Tuning a nanobody against a Dabb family protein

The target was a Dabb family protein from Enterobacterales, or possibly one domain of it. The site was a mostly helical surface, with greasy side chains set among polar and charged ones.

Target sequence: MRYIQEYCNTATYFLSYLGRIRFQEPCMIRHILLLKFTSDIKEQQLAAIKEAFIFIQHQIKGIFSVEWGNNISSENKNKGFTHAVTITFYDHKTLSNYLSHPAHNKLKELILDSVEDIIVFDYEVA

Starting nanobody: QVQLVETGGGLVQPGGSLRLSCTASGFTFSEQIMTWYRQAPGKQRELVAVILLDPSITNYTDSVRGRFTISRDNTKNMVYLQMNSLKPEDTAVYYCNVFTTDSWGQGTQVTVSS

In silico complex, binder last:
Amino acid sequence: MRYIQEYCNTATYFLSYLGRIRFQEPCMIRHILLLKFTSDIKEQQLAAIKEAFIFIQHQIKGIFSVEWGNNISSENKNKGFTHAVTITFYDHKTLSNYLSHPAHNKLKELILDSVEDIIVFDYEVA
Amino acid sequence: QVQLVETGGGLVQPGGSLRLSCTASGFTFSEQIMTWYRQAPGKQRELVAVILLDPSITNYTDSVRGRFTISRDNTKNMVYLQMNSLKPEDTAVYYCNVFTTDSWGQGTQVTVSS
């Protein structure tokens, strides 16, 4: 059974006598986490969670970058979500591998007692 | 191949202490996050403690925070779990693990009983 490769757009693959064969590069995936922590979370617990997320990019192939940030918006629309993690993957396959990776499962277990709620949003980078 | 060997378990009275040790091989120990898990009979394995590459950065599940201390010795490829003020609900098989694998050792039995 052949592996089906995903592409970042539905742009047509053009063939002509002039020999212009284009192969599409796999689209990058932005995997965004918005984190709402329990009210009793300590600074040391946050540091451990941050460093574990950053550690992942060195252990799992196909991660382009990991970004960690605090909310700096003054619009008061963060709804209690105070931190964001953005993980950029080279393609859909590497995101899929990440989601099933032992390190990802352990990361979820690490944050279980500290996170009250989480929003996950994935999109293809155009 | 990752190999993990847990020792130091035993029978102890409530309020007692035990120190668990784990020898790890088959990977670059100093570059890995190390963990302790436990599994009580009929329950799923649960994370207990984690120690990062910087050994001053640790975290614990709430039920053991303040009672258990994870530490590591990168020169010996060892991770430890100091368990104080033990309670009957701490009774379980304890496993160490490296953050990036699903491979498990035999574990070490801790039984807290009067």

Residues are numbered sequentially along each chain, not by an antibody scheme. On the target, the site took in helical residues from Gln44 to Gln59 and from Pro102 to Asp113, plus the loop residue His101. The nanobody met it with its CDR loops and part of its framework. All structures and binding outcomes here were computed, not measured.

The first variant was E31R, in CDR1, where the binder's Glu31 only grazed the target's Phe55 and Gln59. Relative to the starting design, the swap made the predicted interaction much weaker, and no reliable pose emerged. The charge reversal may have mattered, but such faint contacts did not explain the loss.

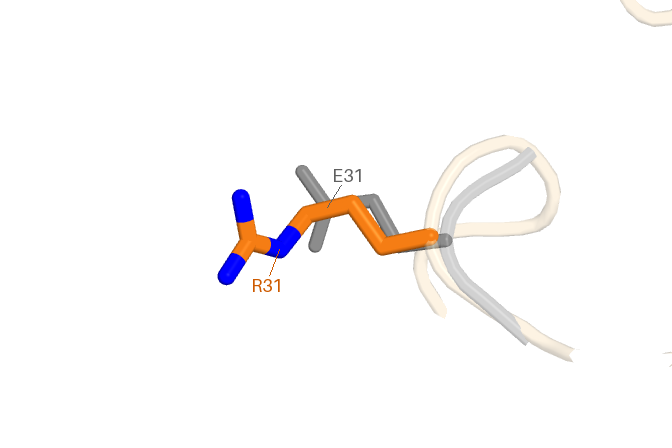
E31R, with no target residue close enough to draw; close-ups show the old side chain in gray, the new one in orange and target residues in blue. Here and below, any dashes link polar atoms that lie close in one sampled model; the text goes by what most predictions agree on, which may be fewer bonds.

T101S changed CDR3, where Thr101 made a backbone hydrogen bond to the target's Lys106. The variant came out far ahead in predicted binding and became the best design so far. Ser101 kept the bond, and the binder's Asn59 gained a contact with the target's Ala48. Shedding threonine's methyl group may have let the loop settle more comfortably.

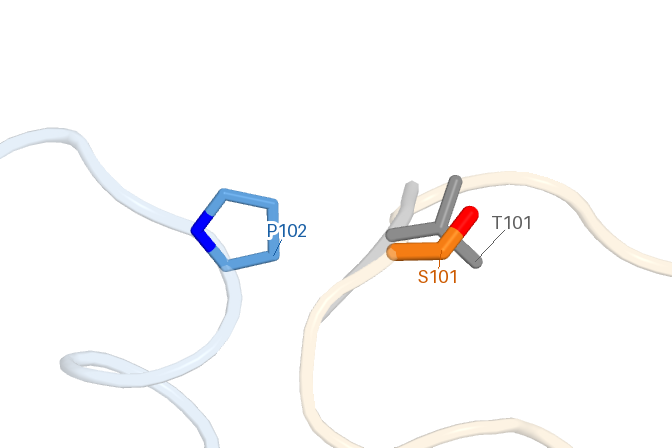
T101S beside the target's Pro102.

Q32I replaced a CDR1 glutamine that hydrogen-bonded to the target's Gln59. The bottom line was much poorer predicted binding. The model could not place this variant with confidence. Isoleucine has no side-chain donor or acceptor, so losing the polar pairing was a likely cause.

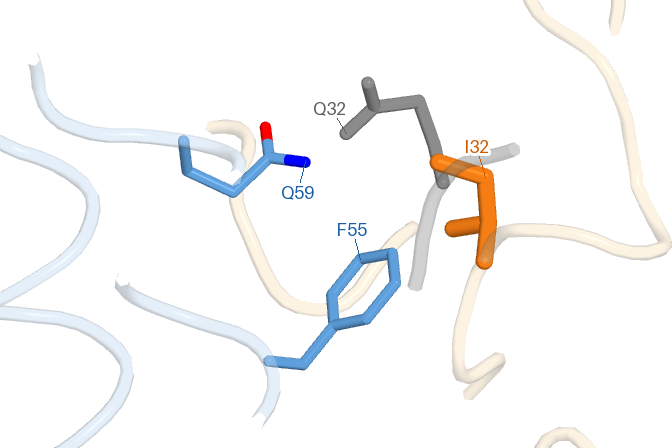
Q32I with the target's Phe55 and Gln59.

In CDR2, N59L replaced an asparagine lying against the target's Gln45, Ala48 and Leu110. Per the model, binding moved downward from the best design so far. Leucine touched the same residues, but the binder's Arg65 lost its contact with Gln45. This partly polar spot may have suited an amide better than a hydrocarbon.

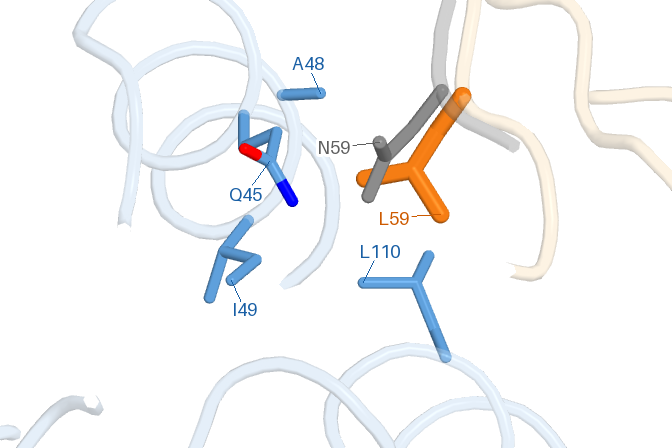
N59L among the target's Gln45, Ala48, Ile49 and Leu110.

P55S changed the binder's Pro55, a CDR2 residue with no consistent target contact. What followed was a large predicted impairment, with no dependable pose. Proline restricts the backbone, so it may have held the loop in shape for the neighbors that did touch the target.

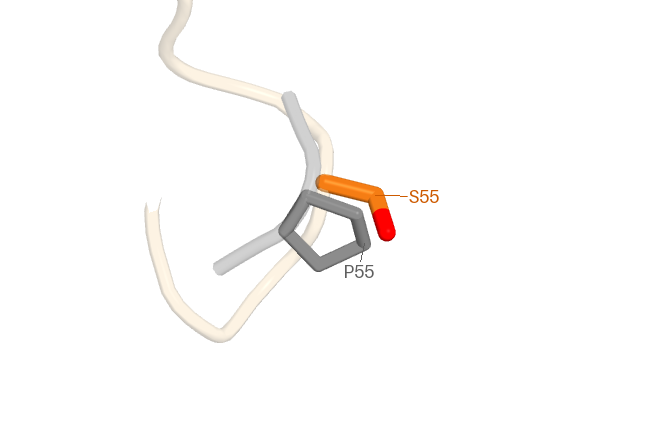
P55S, with no target residue near enough to draw.

I33V shortened a CDR1 side chain that rested on the target's Ala52 and Phe55. The swap made the modelled interaction much weaker and left the pose uncertain. Valine is just one carbon smaller, which suggested that this hydrophobic patch needed a close fit.

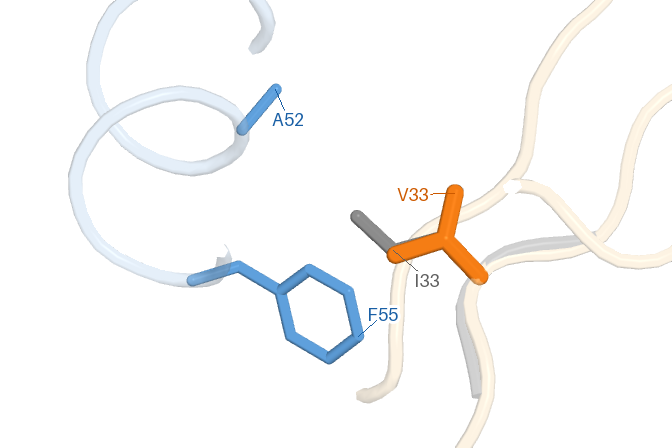
I33V laid onto the earlier design's pose, with the target's Ala52 and Phe55.

T28I, also in CDR1, replaced a threonine that made no lasting contact with the target. This variant was predicted to come out ahead, and it became the best design so far, carrying T101S with it. Ile28 made no lasting contact either, so the interface offered no explanation for the gain.

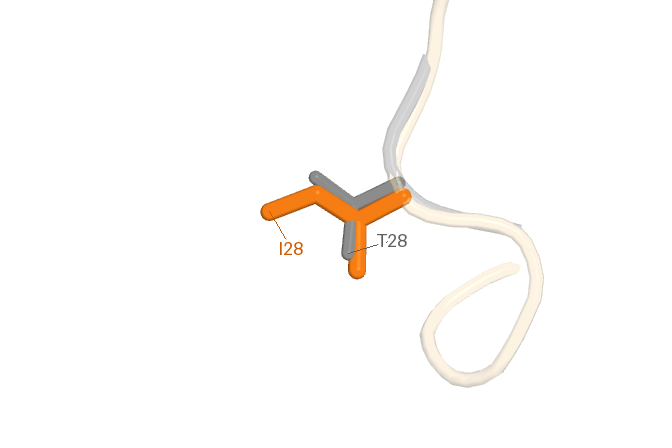
T28I, with no target residue within drawing range.

F99Y added a hydroxyl to the binder's Phe99, a CDR3 residue nestled against the target's Phe55, Ala103, Lys106 and Leu107. The verdict was far poorer predicted binding. The nanobody took a different pose, with Tyr99 against the target's Lys61, Gly62, Tyr90 and Thr94. The original, largely greasy pocket probably had no room or partner for a hydroxyl.

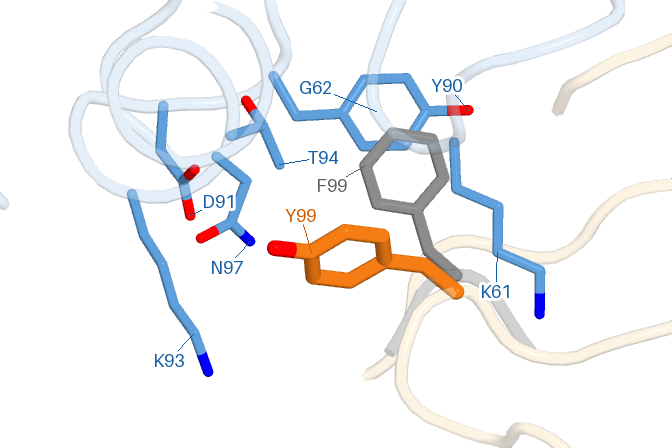
F99Y, with the old binder laid onto the new pose, near target residues including Lys61, Gly62, Tyr90 and Thr94.

Next door, T100W put a large aromatic ring where Thr100 leaned on the target's Gln59. Computed binding fell steeply relative to the best design so far. No convincing pose was found, perhaps because tryptophan was too bulky for the space.

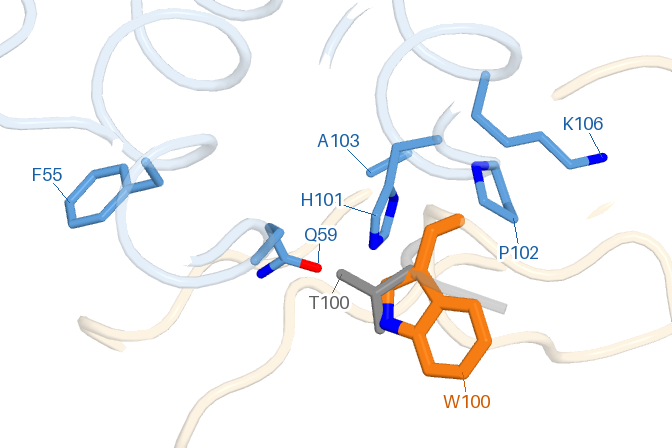
T100W with the target's Phe55, Gln59, His101, Pro102, Ala103 and Lys106.

I33L rearranged the binder's side chain over the target's Ala52 and Phe55 without changing its size. The predicted result was a severe impairment, although leucine still touched both residues. Together with the valine variant, this suggested that isoleucine's particular shape counted, beyond simply being hydrophobic.

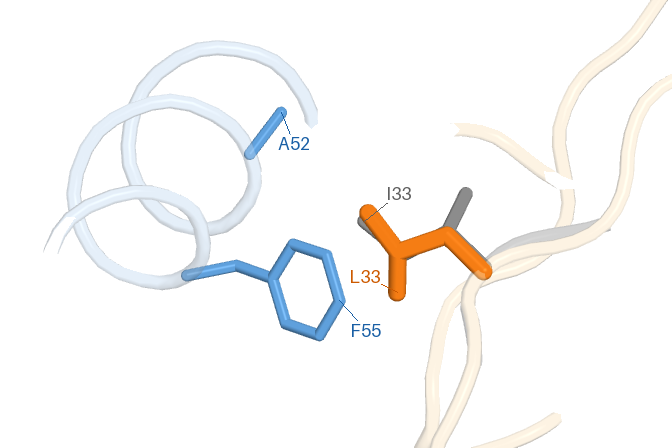
I33L against the target's Ala52 and Phe55.

N59D gave a negative charge to the binder's Asn59, which at this stage touched the target's Gln45 and Leu110. The swap made the predicted interaction much weaker. Asp59 kept Gln45 but lost Leu110. A carboxylate is costly to shield from water, and it probably sat poorly beside a leucine.

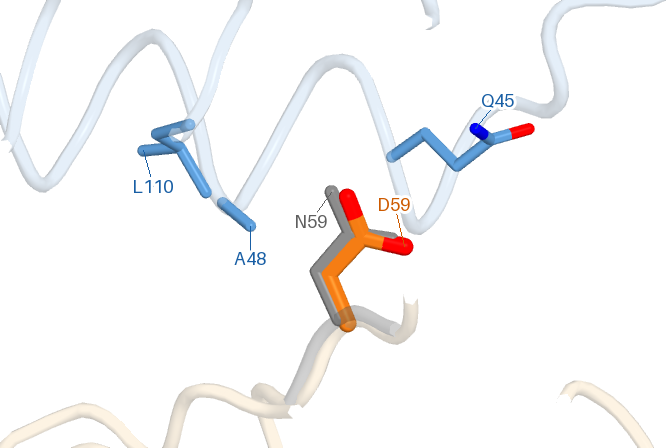
N59D with the target's Gln45, Ala48 and Leu110.

T100L tried a hydrophobic side chain in place of the threonine touching the target's Gln59. The variant finished far behind the best design so far in the predictions, without a trustworthy pose. Like tryptophan, leucine is larger than threonine and lacks its hydroxyl, and either difference could have been responsible.

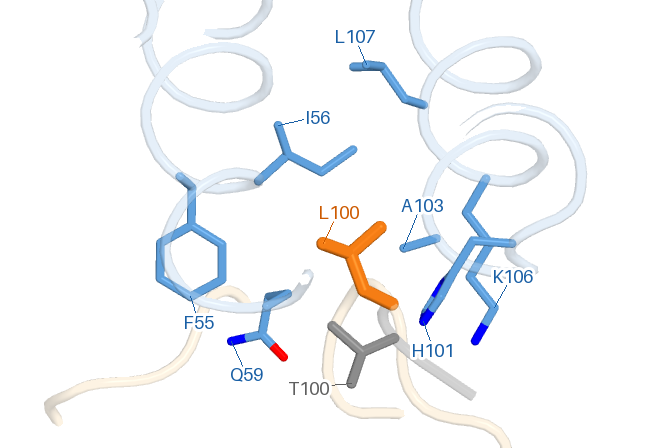
T100L amid target residues including Phe55, Gln59, Ala103 and Lys106.

L52S replaced a CDR2 leucine that lay across the target's Ala48 and Glu51. The upshot was much poorer modelled binding, and the pose could not be pinned down. A small, polar serine presumably could not cover the helix surface as leucine had.

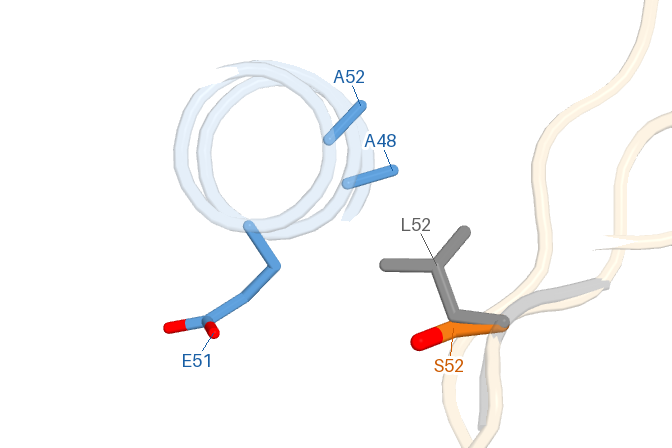
L52S laid onto the earlier design's pose, with the target's Ala48, Glu51 and Ala52.

N97Q lengthened the binder's Asn97, a CDR3 residue in contact with the target's Lys106. According to the model, binding dropped sharply, and no clear placement remained. The amide group was preserved, so the extra reach or flexibility was the likelier problem.

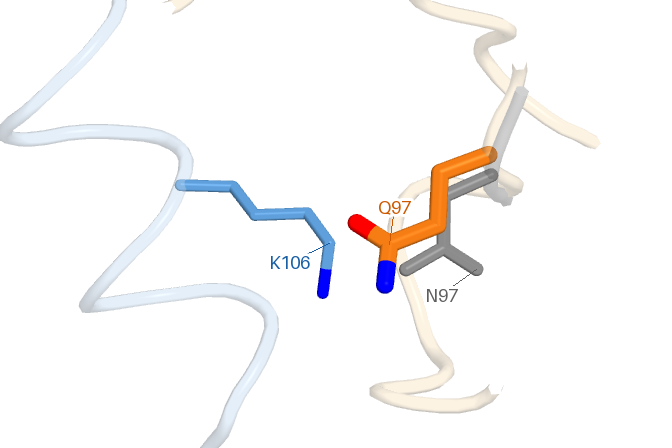
N97Q beside the target's Lys106.

N59V put a short, branched hydrocarbon in place of the asparagine touching the target's Gln45 and Leu110. Predicted binding was impaired. Val59 kept only Leu110, while the binder's Leu47 lost Leu110 and its Arg65 lost Gln45. A new backbone hydrogen bond from the binder's Ser56 to the target's Gln44 apparently did not compensate. Taken together, the swaps here pointed to a side chain that was polar but uncharged.

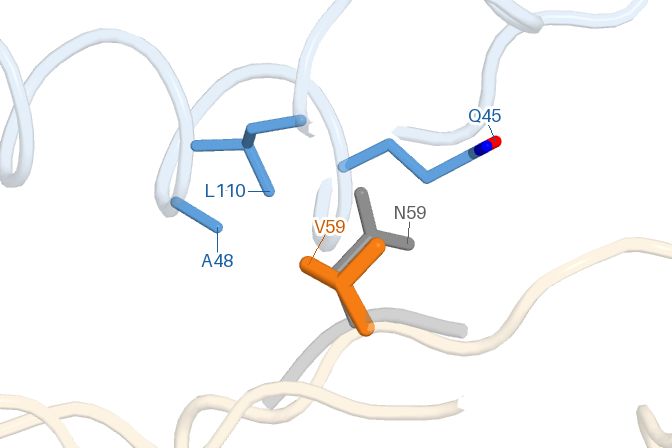
N59V with the target's Gln45, Ala48 and Leu110.

T100S removed a methyl group from the threonine resting on the target's Gln59. Relative to the best design so far, it made the computed interaction weaker. Ser100 only brushed the target's Gln59, His101, Pro102 and Ala103, though the binder's Phe99 gained a backbone-to-backbone hydrogen bond with Ala103. Serine cost less than the larger replacements, but threonine seemed to fill the space best.

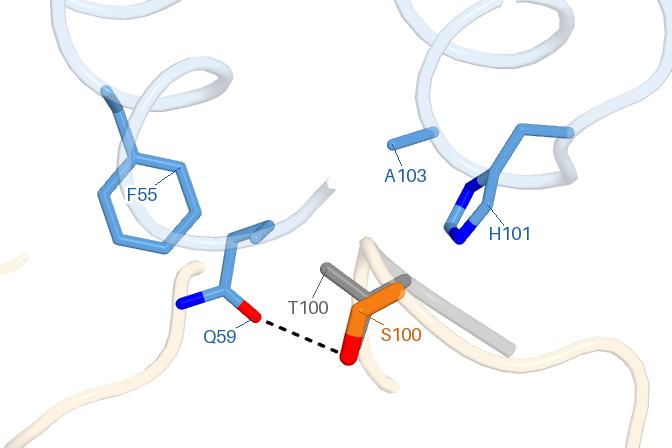
T100S with the target's Phe55, Gln59, His101 and Ala103.

L53I moved the branch point of a CDR2 leucine that sat against the target's Phe55. The variant was predicted to land far behind. Ile53 still touched Phe55, so the contacts alone did not account for this. Branching closer to the backbone may have altered the fit or strained the loop.

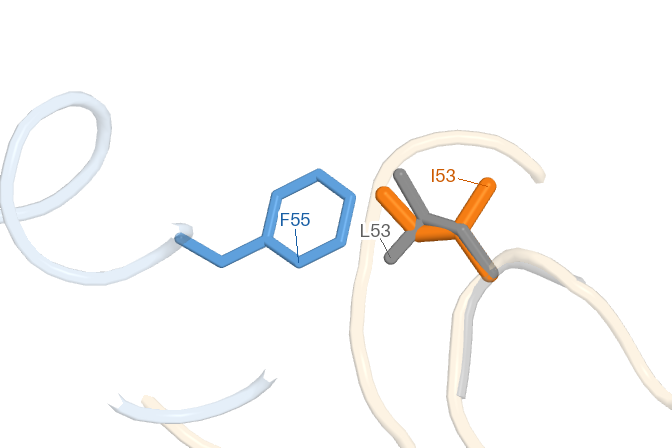
L53I against the target's Phe55.

Q32Y put an aromatic ring in place of the glutamine hydrogen-bonded to the target's Gln59. The bottom line was again much poorer predicted binding, with no settled pose. Tyrosine can form hydrogen bonds, so this and the isoleucine variant suggested that glutamine's geometry mattered along with its polarity.

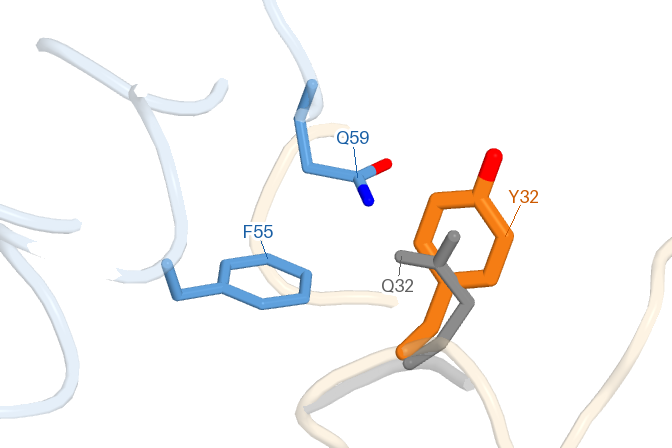
Q32Y laid onto the earlier design's pose, with the target's Phe55 and Gln59.

L53R placed a long, positively charged side chain where the binder's Leu53 met the target's Phe55. Modelled binding moved far downward, and no credible pose was found. Arginine can stack on aromatic rings, but here, like isoleucine, it seemed unable to reproduce leucine's fit.

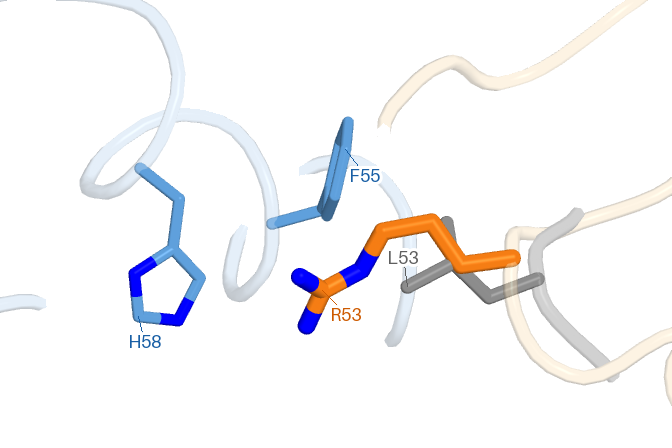
L53R with the target's Phe55 and His58.

The best design overall carried just T101S and T28I. It was predicted to bind far better than the starting nanobody, with moderate confidence in its modelled interface.

Final nanobody: QVQLVETGGGLVQPGGSLRLSCTASGFIFSEQIMTWYRQAPGKQRELVAVILLDPSITNYTDSVRGRFTISRDNTKNMVYLQMNSLKPEDTAVYYCNVFTSDSWGQGTQVTVSS

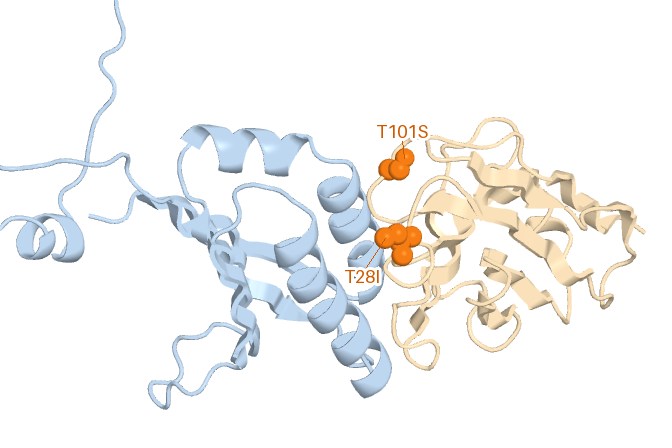
The final complex, with the target in pale blue, the binder in pale orange and the side chains that differ from the start as orange spheres.

What the predictions favored on this target was closely fitted hydrophobic packing around its Phe55 and the neighboring helix surface. On the binder, that meant isoleucine at 33, leucine at 52 and 53, and phenylalanine at 99. Around this core they favored neutral polar residues of the right length: the binder's Gln32 and Thr100 against the target's Gln59, Asn59 against Gln45 and Leu110, and Asn97 and Ser101 at Lys106. The binder's Tyr37, Leu47, Val50, Thr61 and Asp62 covered the stretch from the target's Lys106 to Asp113, but they were never varied, so their importance remained untested.

The predictions also preferred the binder's Ile28, Glu31 and Pro55 to the alternatives tried, despite little or no target contact. They argued against extra bulk at binder position 100, a hydroxyl on the ring at 99, a negative charge or a hydrocarbon at 59, and arginine at 31 or 53. Above all, they warned against treating similar side chains as interchangeable in the hydrophobic core, where even trading leucine for isoleucine, or the reverse, carried a large predicted cost.